The binder, a nanobody, covers a patch of β-strand surface and the neighbouring helices and loops on universal stress protein UspA from Comamonadaceae. The patch mixes nonpolar side chains with charged ones.

Target sequence: MTILVAYVPRPEGRAALDKGIEIAKRRQEPLMVVNAGPGGQQEDTSLAAGYEVERVEELLAAQGITAEFKQFVRGKSAVDEINDLVESRDISVLVIGLRRRTAVGKLILGSVAQELLMTVSCPVLCVKAAGA

Starting binder sequence: QVQLQESGGGLVQPGGSLRLSCAASGFTFSEYNMYWVRQAPEKGLEWVSTILGKTGKTYYKDSVKGRFTVSRDNAKNTLYLQMNSLKPEDAAQYYCARMNFDGDNDLYRGQGTQVTVSS

In silico complex, binder last:
């Protein structure tokens, strides 16, 4: 079984990553960390820049688990990439991050997170970013 | 087709040494991080060591640091684990592994090789 993290280079993505690492260490399960988007000419701020990719790769290598980061930029949405992995693997949990708004305690549930919650066939663990 | 085949296991006494090998094929070996993992009877899979493809940097479980050395020979597509000062708690089935983001399984690994430590 494998822990899957849907990563974005934002506080909610880092919160999900930290929790995924914690669970993978406790269970001694492999950890897949995925950052994905379709690509194209337009900048996608949900895609990790090269320095962020290198930082996450080094972080994972130092954790004492079988863990890797993969960025998919191949014409598929993050939702499609994550669902394909969940359908082709034995994923014990998908970890995603949520960001809080400060006003009235609302959560910001992005379109990717919302769609993943509606479509994936495995358990989903939502991690709230601190200090919204 | 990705294939990994472990060898070099056996029976040794405490304090003994073994050298495990892992023959790899079906992928560009030098570009991938490789892992050693082990499984003792009635226990889960346990991470032992990592060697990075890009940098060759190595990482070890605390209990094996200073006793185990992971290395790779990219010309021979072979991963190694030198195990010195073996202890009874090191007895396990040892696997070399590669992460799999594109196939049906989460890890590529072989059938493993048995390491037994007894007096």
């Amino acid at each position: 079984m494998t822990i899957l993290v849907a990563y974005v280079p934002r506080p909610e993505g880092r919160a999900a990553l930290d929790k995924g690492i914690e669970i993978a260490k406790r269970r001694q399960e492999p950890l897949m960390v995925v950052n994905a988007g379709p690509g194209g000419q337009q900048e996608d701020t949900s895609l990790a820049a090269g320095y962020e990719v290198e930082r996450v790769e080094e972080l994972l290598a130092a954790q004492g688990i079988t863990a890797e980061f993969k960025q998919f930029v191949r014409g598929k949405s993050a939702v499609d990439e994550i669902n394909d992995l969940v359908e082709s693997r034995d994923i014990s949990v998908l970890v995603i991050g949520l960001r809080r708004r400060t006003a009235v305690g609302k959560l910001i549930l992005g379109s990717v997170a919302q769609e993943l919650l509606m479509t994936v066939s495995c358990p989903v663990l939502c991690v709230k970013a601190a200090g919204a | 087709q990705v294939q990994l085949q472990e060898s070099g296991g056996g029976l040794v006494q405490p304090g003994g040494s073994l050298r495990l090998s892992c023959a790899a094929s079906g992928f560009t070996f030098s570009e991938y991080n490789m892992y050693w993992v082990r499984q003792a009877p009635e226990k889960g899979l346990e991470w032992v060591s990592t060697i990075l493809g890009k940098t060759g940097k190595t990482y070890y479980k605390d209990s094996v640091k200073g006793r185990f050395t992971v290395s790779r020979d990219n010309a021979k597509n072979t991963l190694y684990l030198q195990m010195n000062s073996l202890k009874p708690e090191d007895a396990a089935q040892y696997y070399c592994a590669r992460m799999n983001f594109d196939g049906d399984n989460d890890l590529y690994r072989g059938q493993g090789t048995q390491v037994t430590v007894s007096s």

Residues are numbered sequentially along each chain, not by an antibody scheme. At the start, the binder's first loop, CDR1, hydrogen bonds to target Glu68, while CDR2 lies against the helix bearing target Ala61. CDR3 reaches across target Met32 toward target Arg89. All structures and binding outcomes here come from computation, not experiment. Each round makes substitutions in the template, meaning the best design so far, and is judged against it.

## Round 1

What happens when binder Tyr59 goes to Leu in CDR2 and Met99 to Val in CDR3?

Result: Predicted binding is much weaker, and the template stays. Tyr59 rests on target Ala61 and Ala62, and Met99 on target Met32, Thr66 and Glu68. The variant cannot be placed reliably. Both replacements are nonpolar but shorter, so they may fail to reach these surfaces.

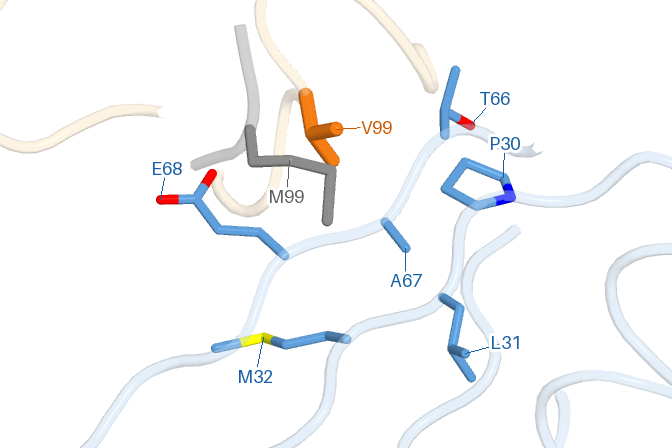
Binder Met99 to Val near target Met32, Thr66 and Glu68, with the old side chain gray, the new one orange and target residues blue. Throughout, dashed lines are the polar contacts of just the one model drawn; the text follows the consensus of the predictions, so the two can differ.

## Round 2

How does the binder fare with Gly103 to Tyr in CDR3?

Result: It is a far poorer predicted binder. Gly103 makes a backbone hydrogen bond to target Arg89, whereas the variant has no dependable pose. A bulky ring in place of glycine may crowd the site or distort the loop.

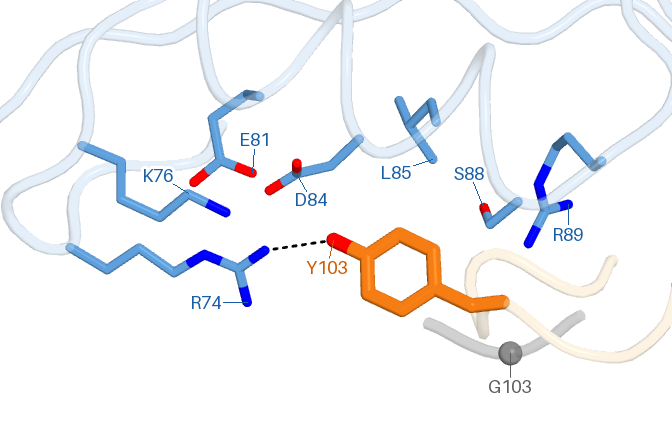
Binder Gly103 to Tyr, with target Asp84, Leu85, Ser88 and Arg89.

## Round 3

What follows from Asp102 to Glu and Asp104 to Pro, both in the binder's CDR3?

Result: Predicted binding is stronger, and both substitutions enter the template. Asp102 forms a salt bridge with target Arg74, while Glu102 only grazes target Lys70 and Arg89. Position 104 brushes target Ser88 and Arg89 before and after, and binder Phe101 loses contact with target Val34. These contacts do not explain the gain. Proline may steady the loop, but neither substitution is tested alone.

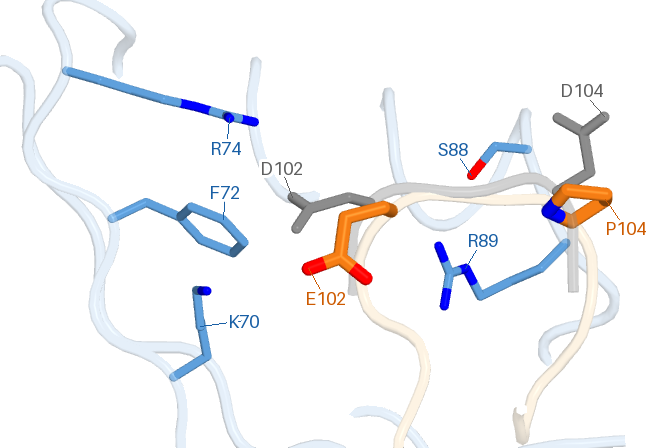
Binder Asp102 to Glu and Asp104 to Pro, with target Lys70, Arg74, Ser88 and Arg89.

## Round 4

What is the effect of binder Phe101 to Tyr with Pro104 to Thr in CDR3?

Result: The variant is far inferior by the score. Phe101 lies against target Met32, Glu68, Lys70 and Phe72, while Pro104 sits at the interface's edge. No trustworthy pose emerges afterward. The tyrosine hydroxyl could be costly to bury, or threonine could loosen the loop.

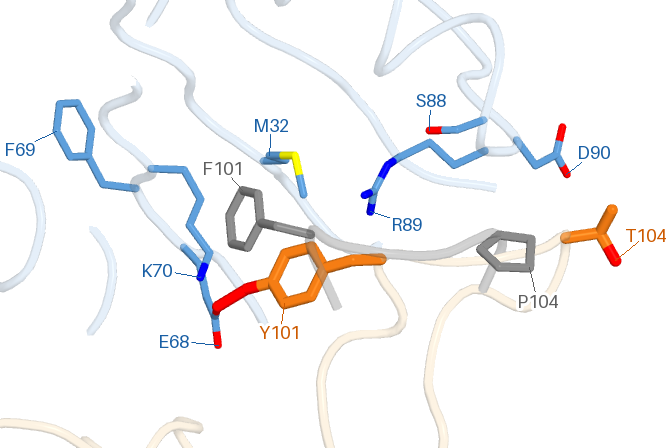
Binder Phe101 to Tyr and Pro104 to Thr, with target Met32, Glu68, Lys70 and Arg89.

## Round 5

How do Met99 to Asn and Pro104 to Asp in CDR3 affect the binder?

Result: Predicted binding is far weaker. The binder adopts a different pose. Where Met99 covers target Met32, Thr66, Ala67 and Glu68, Asn99 hydrogen bonds to target Gln28 and meets target Gly64. Asp104 keeps no steady contact, losing even proline's light touch on target Ser88 and Arg89.

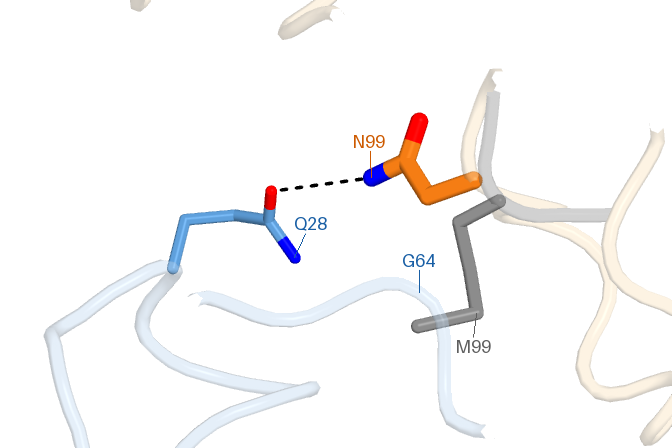
Binder Met99 to Asn near target Gln28 and Gly64, with the template overlaid on the variant's pose.

## Round 6

What does binder Met99 to Asn do by itself?

Result: It makes a much poorer predicted binder. The pose shifts again, with Asn99 against target Gly64 instead of the strand surface around target Met32. This substitution is therefore enough to cause a large loss with Pro104 intact. A short polar amide probably cannot replace methionine's long, flexible, nonpolar side chain.

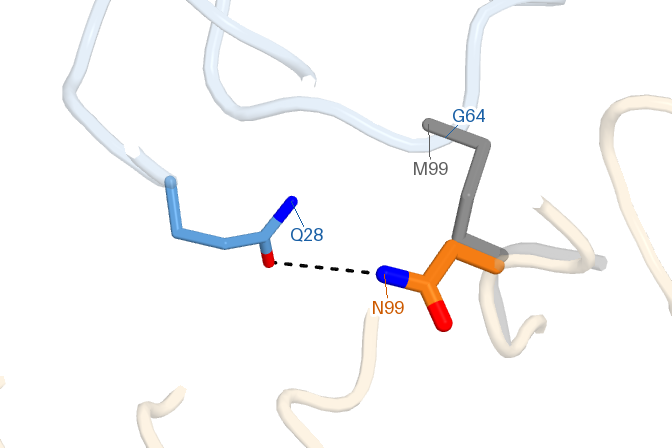
Binder Met99 to Asn beside target Gln28 and Gly64, with the template superimposed on the variant's pose.

## Round 7

How does binder Asp106 to Tyr, late in CDR3, compare with the template?

Result: It is superior by the score, and Tyr106 is carried forward. Asp106 hydrogen bonds to target Thr2 and the backbone of target Met1, whereas Tyr106 leans on target Pro30. Aromatic rings pair well with proline, which may explain the gain.

Elsewhere, binder Lys57 gains contact with target Glu58, and binder Lys54 loses its salt bridge to target Glu57. Target Glu68 also loses a hydrogen bond from binder Asn33 and packing from binder Tyr35. A design can thus improve while giving up polar contacts.

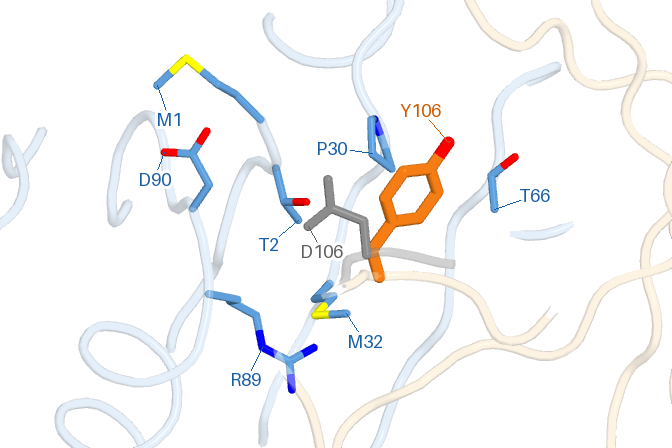
Binder Asp106 to Tyr, with target Met1, Thr2, Pro30 and Thr66.

## Round 8

What happens with binder Tyr59 to Ile in CDR2 and Met99 to Thr in CDR3?

Result: Predicted binding is much weaker. The variant lacks a reliable pose, so its contacts are unknown. Shorter, β-branched side chains may match neither tyrosine's fit on target Ala61 and Ala62 nor methionine's reach to target Met32, though their effects cannot be separated.

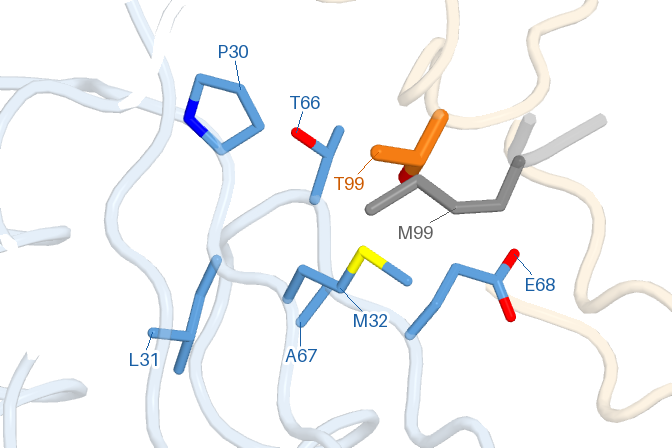
Binder Met99 to Thr, with target Met32, Thr66 and Glu68.

## Round 9

What comes of Asn100 to Gln in the binder's CDR3?

Result: This variant is far inferior by the score. Asn100 makes a backbone hydrogen bond to target Arg89, which Gln100 scarcely reaches. Binder Met99 leaves target Met32, and binder Lys57 leaves target Glu58. In return, binder Asn33 and Tyr35 regain their lost contacts with target Glu68, and binder Phe101 meets target Phe69. One extra methylene seems enough to reseat the loop unfavorably.

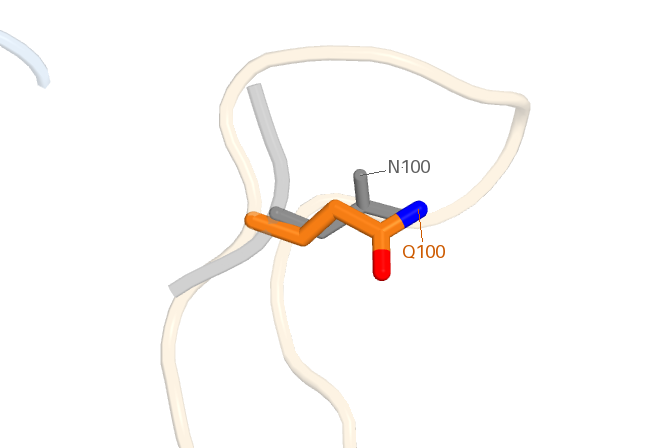
Binder Asn100 to Gln, with no target residue near enough to be drawn.

## Round 10

How does the binder respond to Asn33 to Arg in CDR1 and Tyr59 to Met in CDR2?

Result: It becomes a far poorer predicted binder. Asn33 sits against target Glu68 and Tyr59 against target Ala61 and Ala62, but the variant's placement is uncertain. Arginine could in principle pair with the glutamate. It may be too long here, or the loss of the tyrosine ring may dominate.

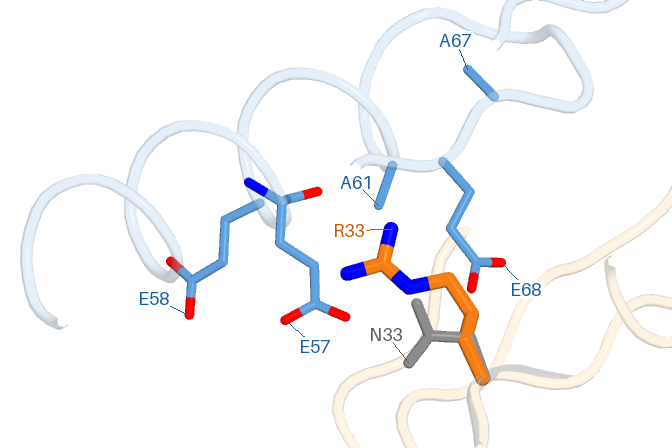
Binder Asn33 to Arg near target Glu57, Glu58 and Glu68, with the variant laid onto the template's pose.

## Round 11

What do binder Tyr59 to Met in CDR2 and Phe101 to Ile in CDR3 do together?

Result: Predicted binding is far weaker. In the template, Tyr59 covers the target helix, and Phe101 contacts target Met32, Val34, Glu68, Lys70 and Phe72. With both rings gone, no convincing pose remains. Nonpolar character alone may be insufficient at one or both sites.

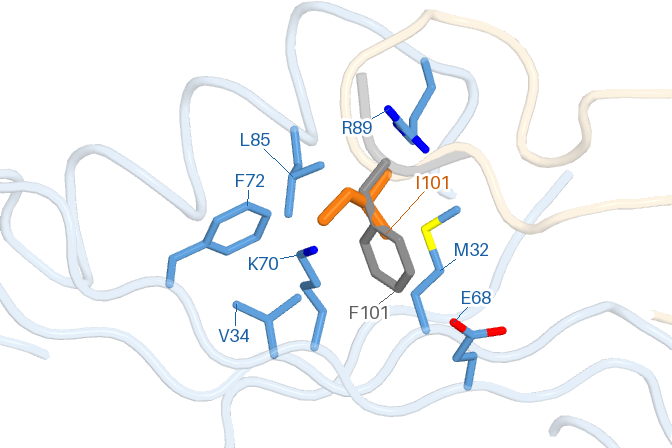
Binder Phe101 to Ile near target Met32, Val34 and Phe72, with the variant laid onto the template's pose.

## Round 12

What is the effect of Pro104 to Tyr in the binder's CDR3?

Result: The design is far inferior by the score. Both residues only skim target Ser88 and Arg89, with proline also grazing target Asp90, so contacts hardly account for the loss. Because this substitution stands alone, it suggests that proline's restricted backbone helps shape CDR3, although tyrosine's bulk could also matter.

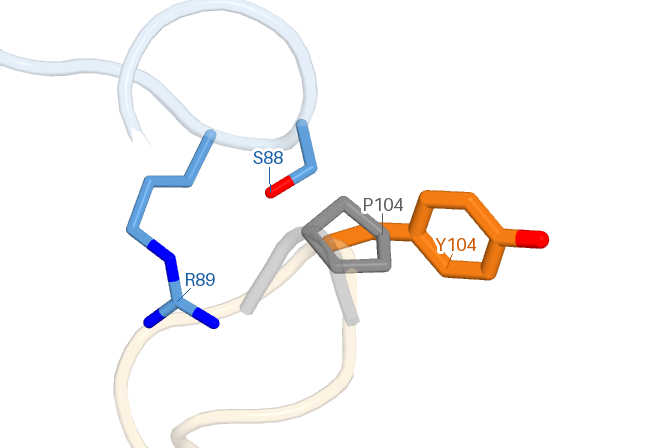
Binder Pro104 to Tyr, with target Ser88 and Arg89.

## Round 13

How do binder Phe101 to Gln and Glu102 to Trp, neighbours in CDR3, fare?

Result: They give a much poorer predicted binder. Phe101 nestles among target Met32, Val34 and Phe72, while Glu102 hardly meets target Arg89. The variant has no settled pose. Putting a polar amide on that nonpolar patch is a plausible cause, but the added tryptophan may contribute.

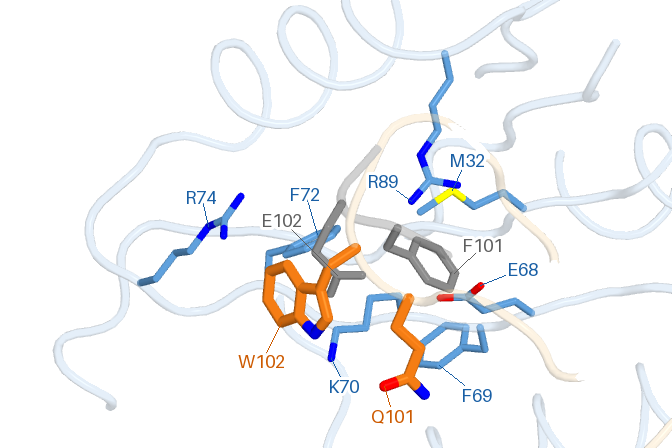
Binder Phe101 to Gln and Glu102 to Trp, with target Met32, Lys70, Phe72 and Arg89.

## Round 14

What follows from binder Tyr59 to Leu in CDR2 and Tyr106 to Gln in CDR3?

Result: Predicted binding is much weaker. The substitutions remove one ring from target Ala61 and Ala62 and another from target Pro30, and the variant cannot be positioned with confidence. Either loss of packing could be responsible.

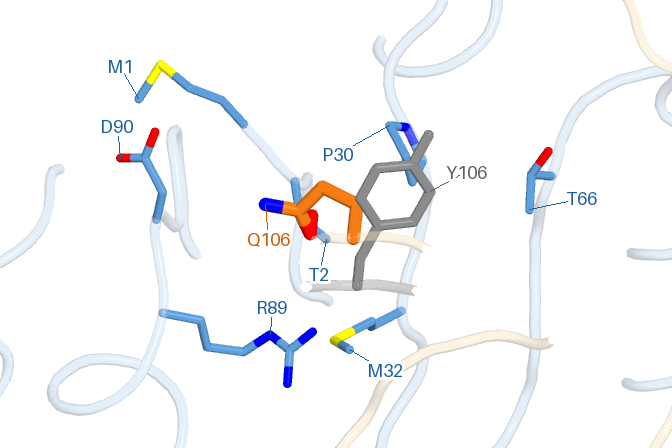
Binder Tyr106 to Gln, with target Thr2, Pro30 and Thr66.

## Round 15

What happens with Gly103 to Gln and Tyr106 to Ser in the binder's CDR3?

Result: The variant is inferior by the score, though by less than in the preceding round. Gln103 keeps the backbone hydrogen bond to target Arg89, so that bond does not require glycine. Ser106 still touches target Pro30 and adds packing and a hydrogen bond with target Thr2.

Binder Tyr35, Lys54 and Leu107 gain contacts with target Glu68, Glu57 and Pro30 respectively, while binder Lys57 loses target Glu58. The added contacts apparently fail to offset losing the ring, glycine's flexibility, or both.

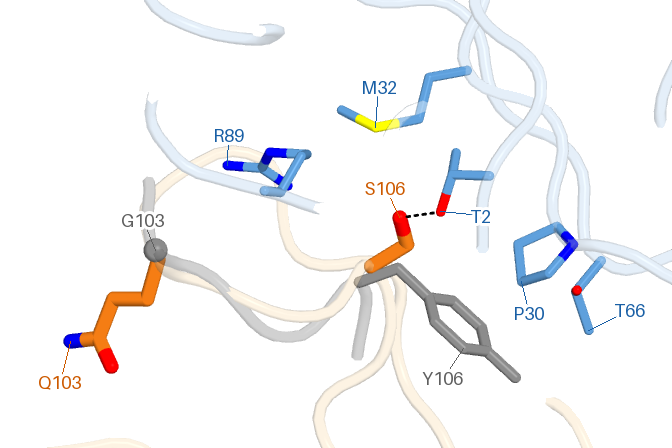
Binder Tyr106 to Ser and Gly103 to Gln, with target Thr2, Pro30 and Arg89.

## Round 16

How does the binder fare with Asn33 to His in CDR1 and Pro104 to Ser in CDR3?

Result: It is a far poorer predicted binder. His33 lies against target Glu68 as asparagine does, and Ser104 brushes target Ser88, Arg89 and Asp90 as proline does. The contacts leave the loss unexplained. A looser loop would agree with round 12, but histidine's share is unknown.

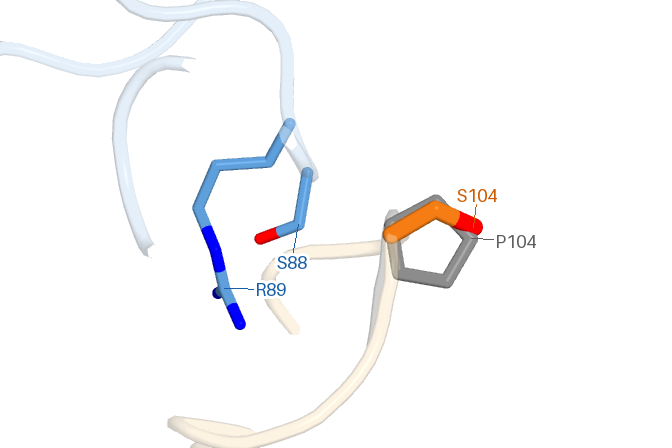
Binder Pro104 to Ser, with target Ser88 and Arg89.

## Round 17

What comes of Phe101 to Trp in the binder's CDR3?

Result: Predicted binding is stronger, and Trp101 joins the template. It keeps phenylalanine's contacts with target Met32, Glu68, Lys70 and Phe72 and the backbone hydrogen bond to target Arg89. It gives up target Val34, reaches target Phe69 and Leu85, and hydrogen bonds to target Glu68. The indole probably suits this mixed patch by offering both a broader face and an NH donor.

Binder Asn33 also regains its hydrogen bond to target Glu68, and binder Tyr106 meets target Thr66, while binder Gly103 loses its bond to target Arg89.

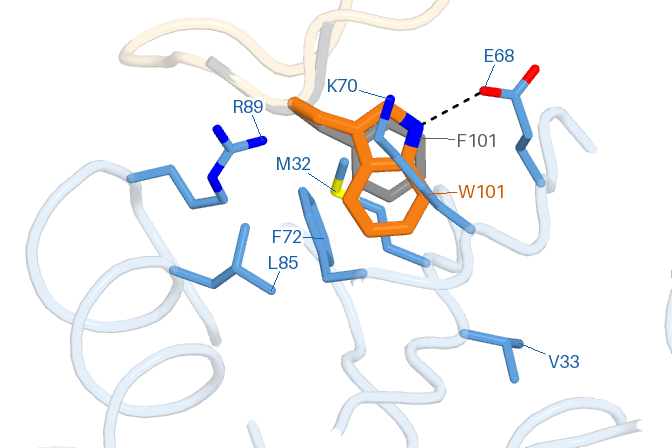
Binder Phe101 to Trp, with target Met32, Glu68, Lys70, Phe72 and Leu85.

## Round 18

What do binder Asn33 to Ser in CDR1 and Gly103 to Val in CDR3 do together?

Result: The variant is far inferior by the score, and the template stays. Asn33 hydrogen bonds to target Glu68, and Gly103 lightly touches target Ser88 and Arg89. No reliable pose is found for their replacements. Serine may be too short for the bond, or branched valine may strain the loop.

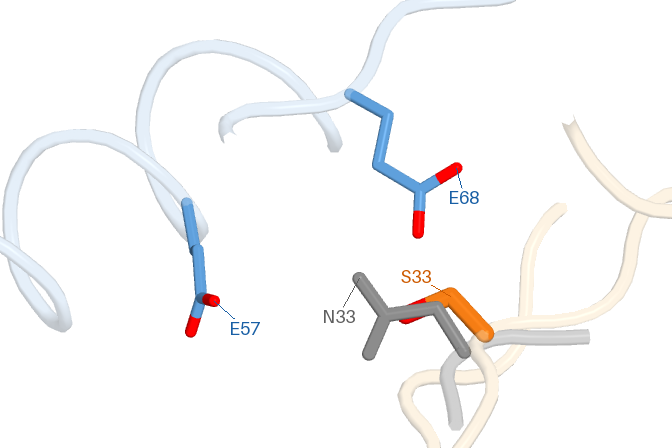
Binder Asn33 to Ser, with target Glu57 and Glu68.

## What the target wants

The best design is the template from round 17, a far better predicted binder than the start, with a confidently modelled interface. It carries Asp102 to Glu, Asp104 to Pro, Asp106 to Tyr and Phe101 to Trp.

Final binder sequence: QVQLQESGGGLVQPGGSLRLSCAASGFTFSEYNMYWVRQAPEKGLEWVSTILGKTGKTYYKDSVKGRFTVSRDNAKNTLYLQMNSLKPEDAAQYYCARMNWEGPNYLYRGQGTQVTVSS

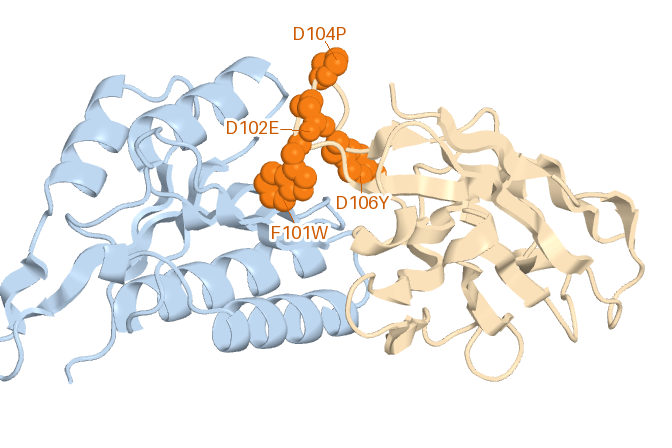
The final complex, with the target pale blue, the binder pale orange and side chains that differ from the start as orange spheres.

The predictions favor a CDR3 that lays large side chains on the target: methionine at binder position 99 and tryptophan at 101 over target Met32 and Glu68, and tyrosine at 106 on target Pro30 and Thr66. They also favor residues that appear to set the loop's shape, namely binder Asn100, whose backbone bonds to target Arg89, and binder Gly103 and Pro104.

Around this core, binder Asn33 and Tyr35 supply hydrogen bonds to target Glu68, and binder Lys57 forms a salt bridge with target Glu58. The binder's framework Trp47 covers target Gly64 to Thr66, and its Tyr59 covers target Ala61 and Ala62. Every variant replacing binder Asn33 or Tyr59 fares much worse, although neither residue is changed alone.

The predictions disfavor a short polar residue at binder position 99, a longer amide at 100, and a bulky ring at 103 or 104. Paired substitutions also caution against tyrosine or nonaromatic residues at 101 and against removing the ring at 106. Overall, they appear to reward close packing and loop shape more than extra polar contacts.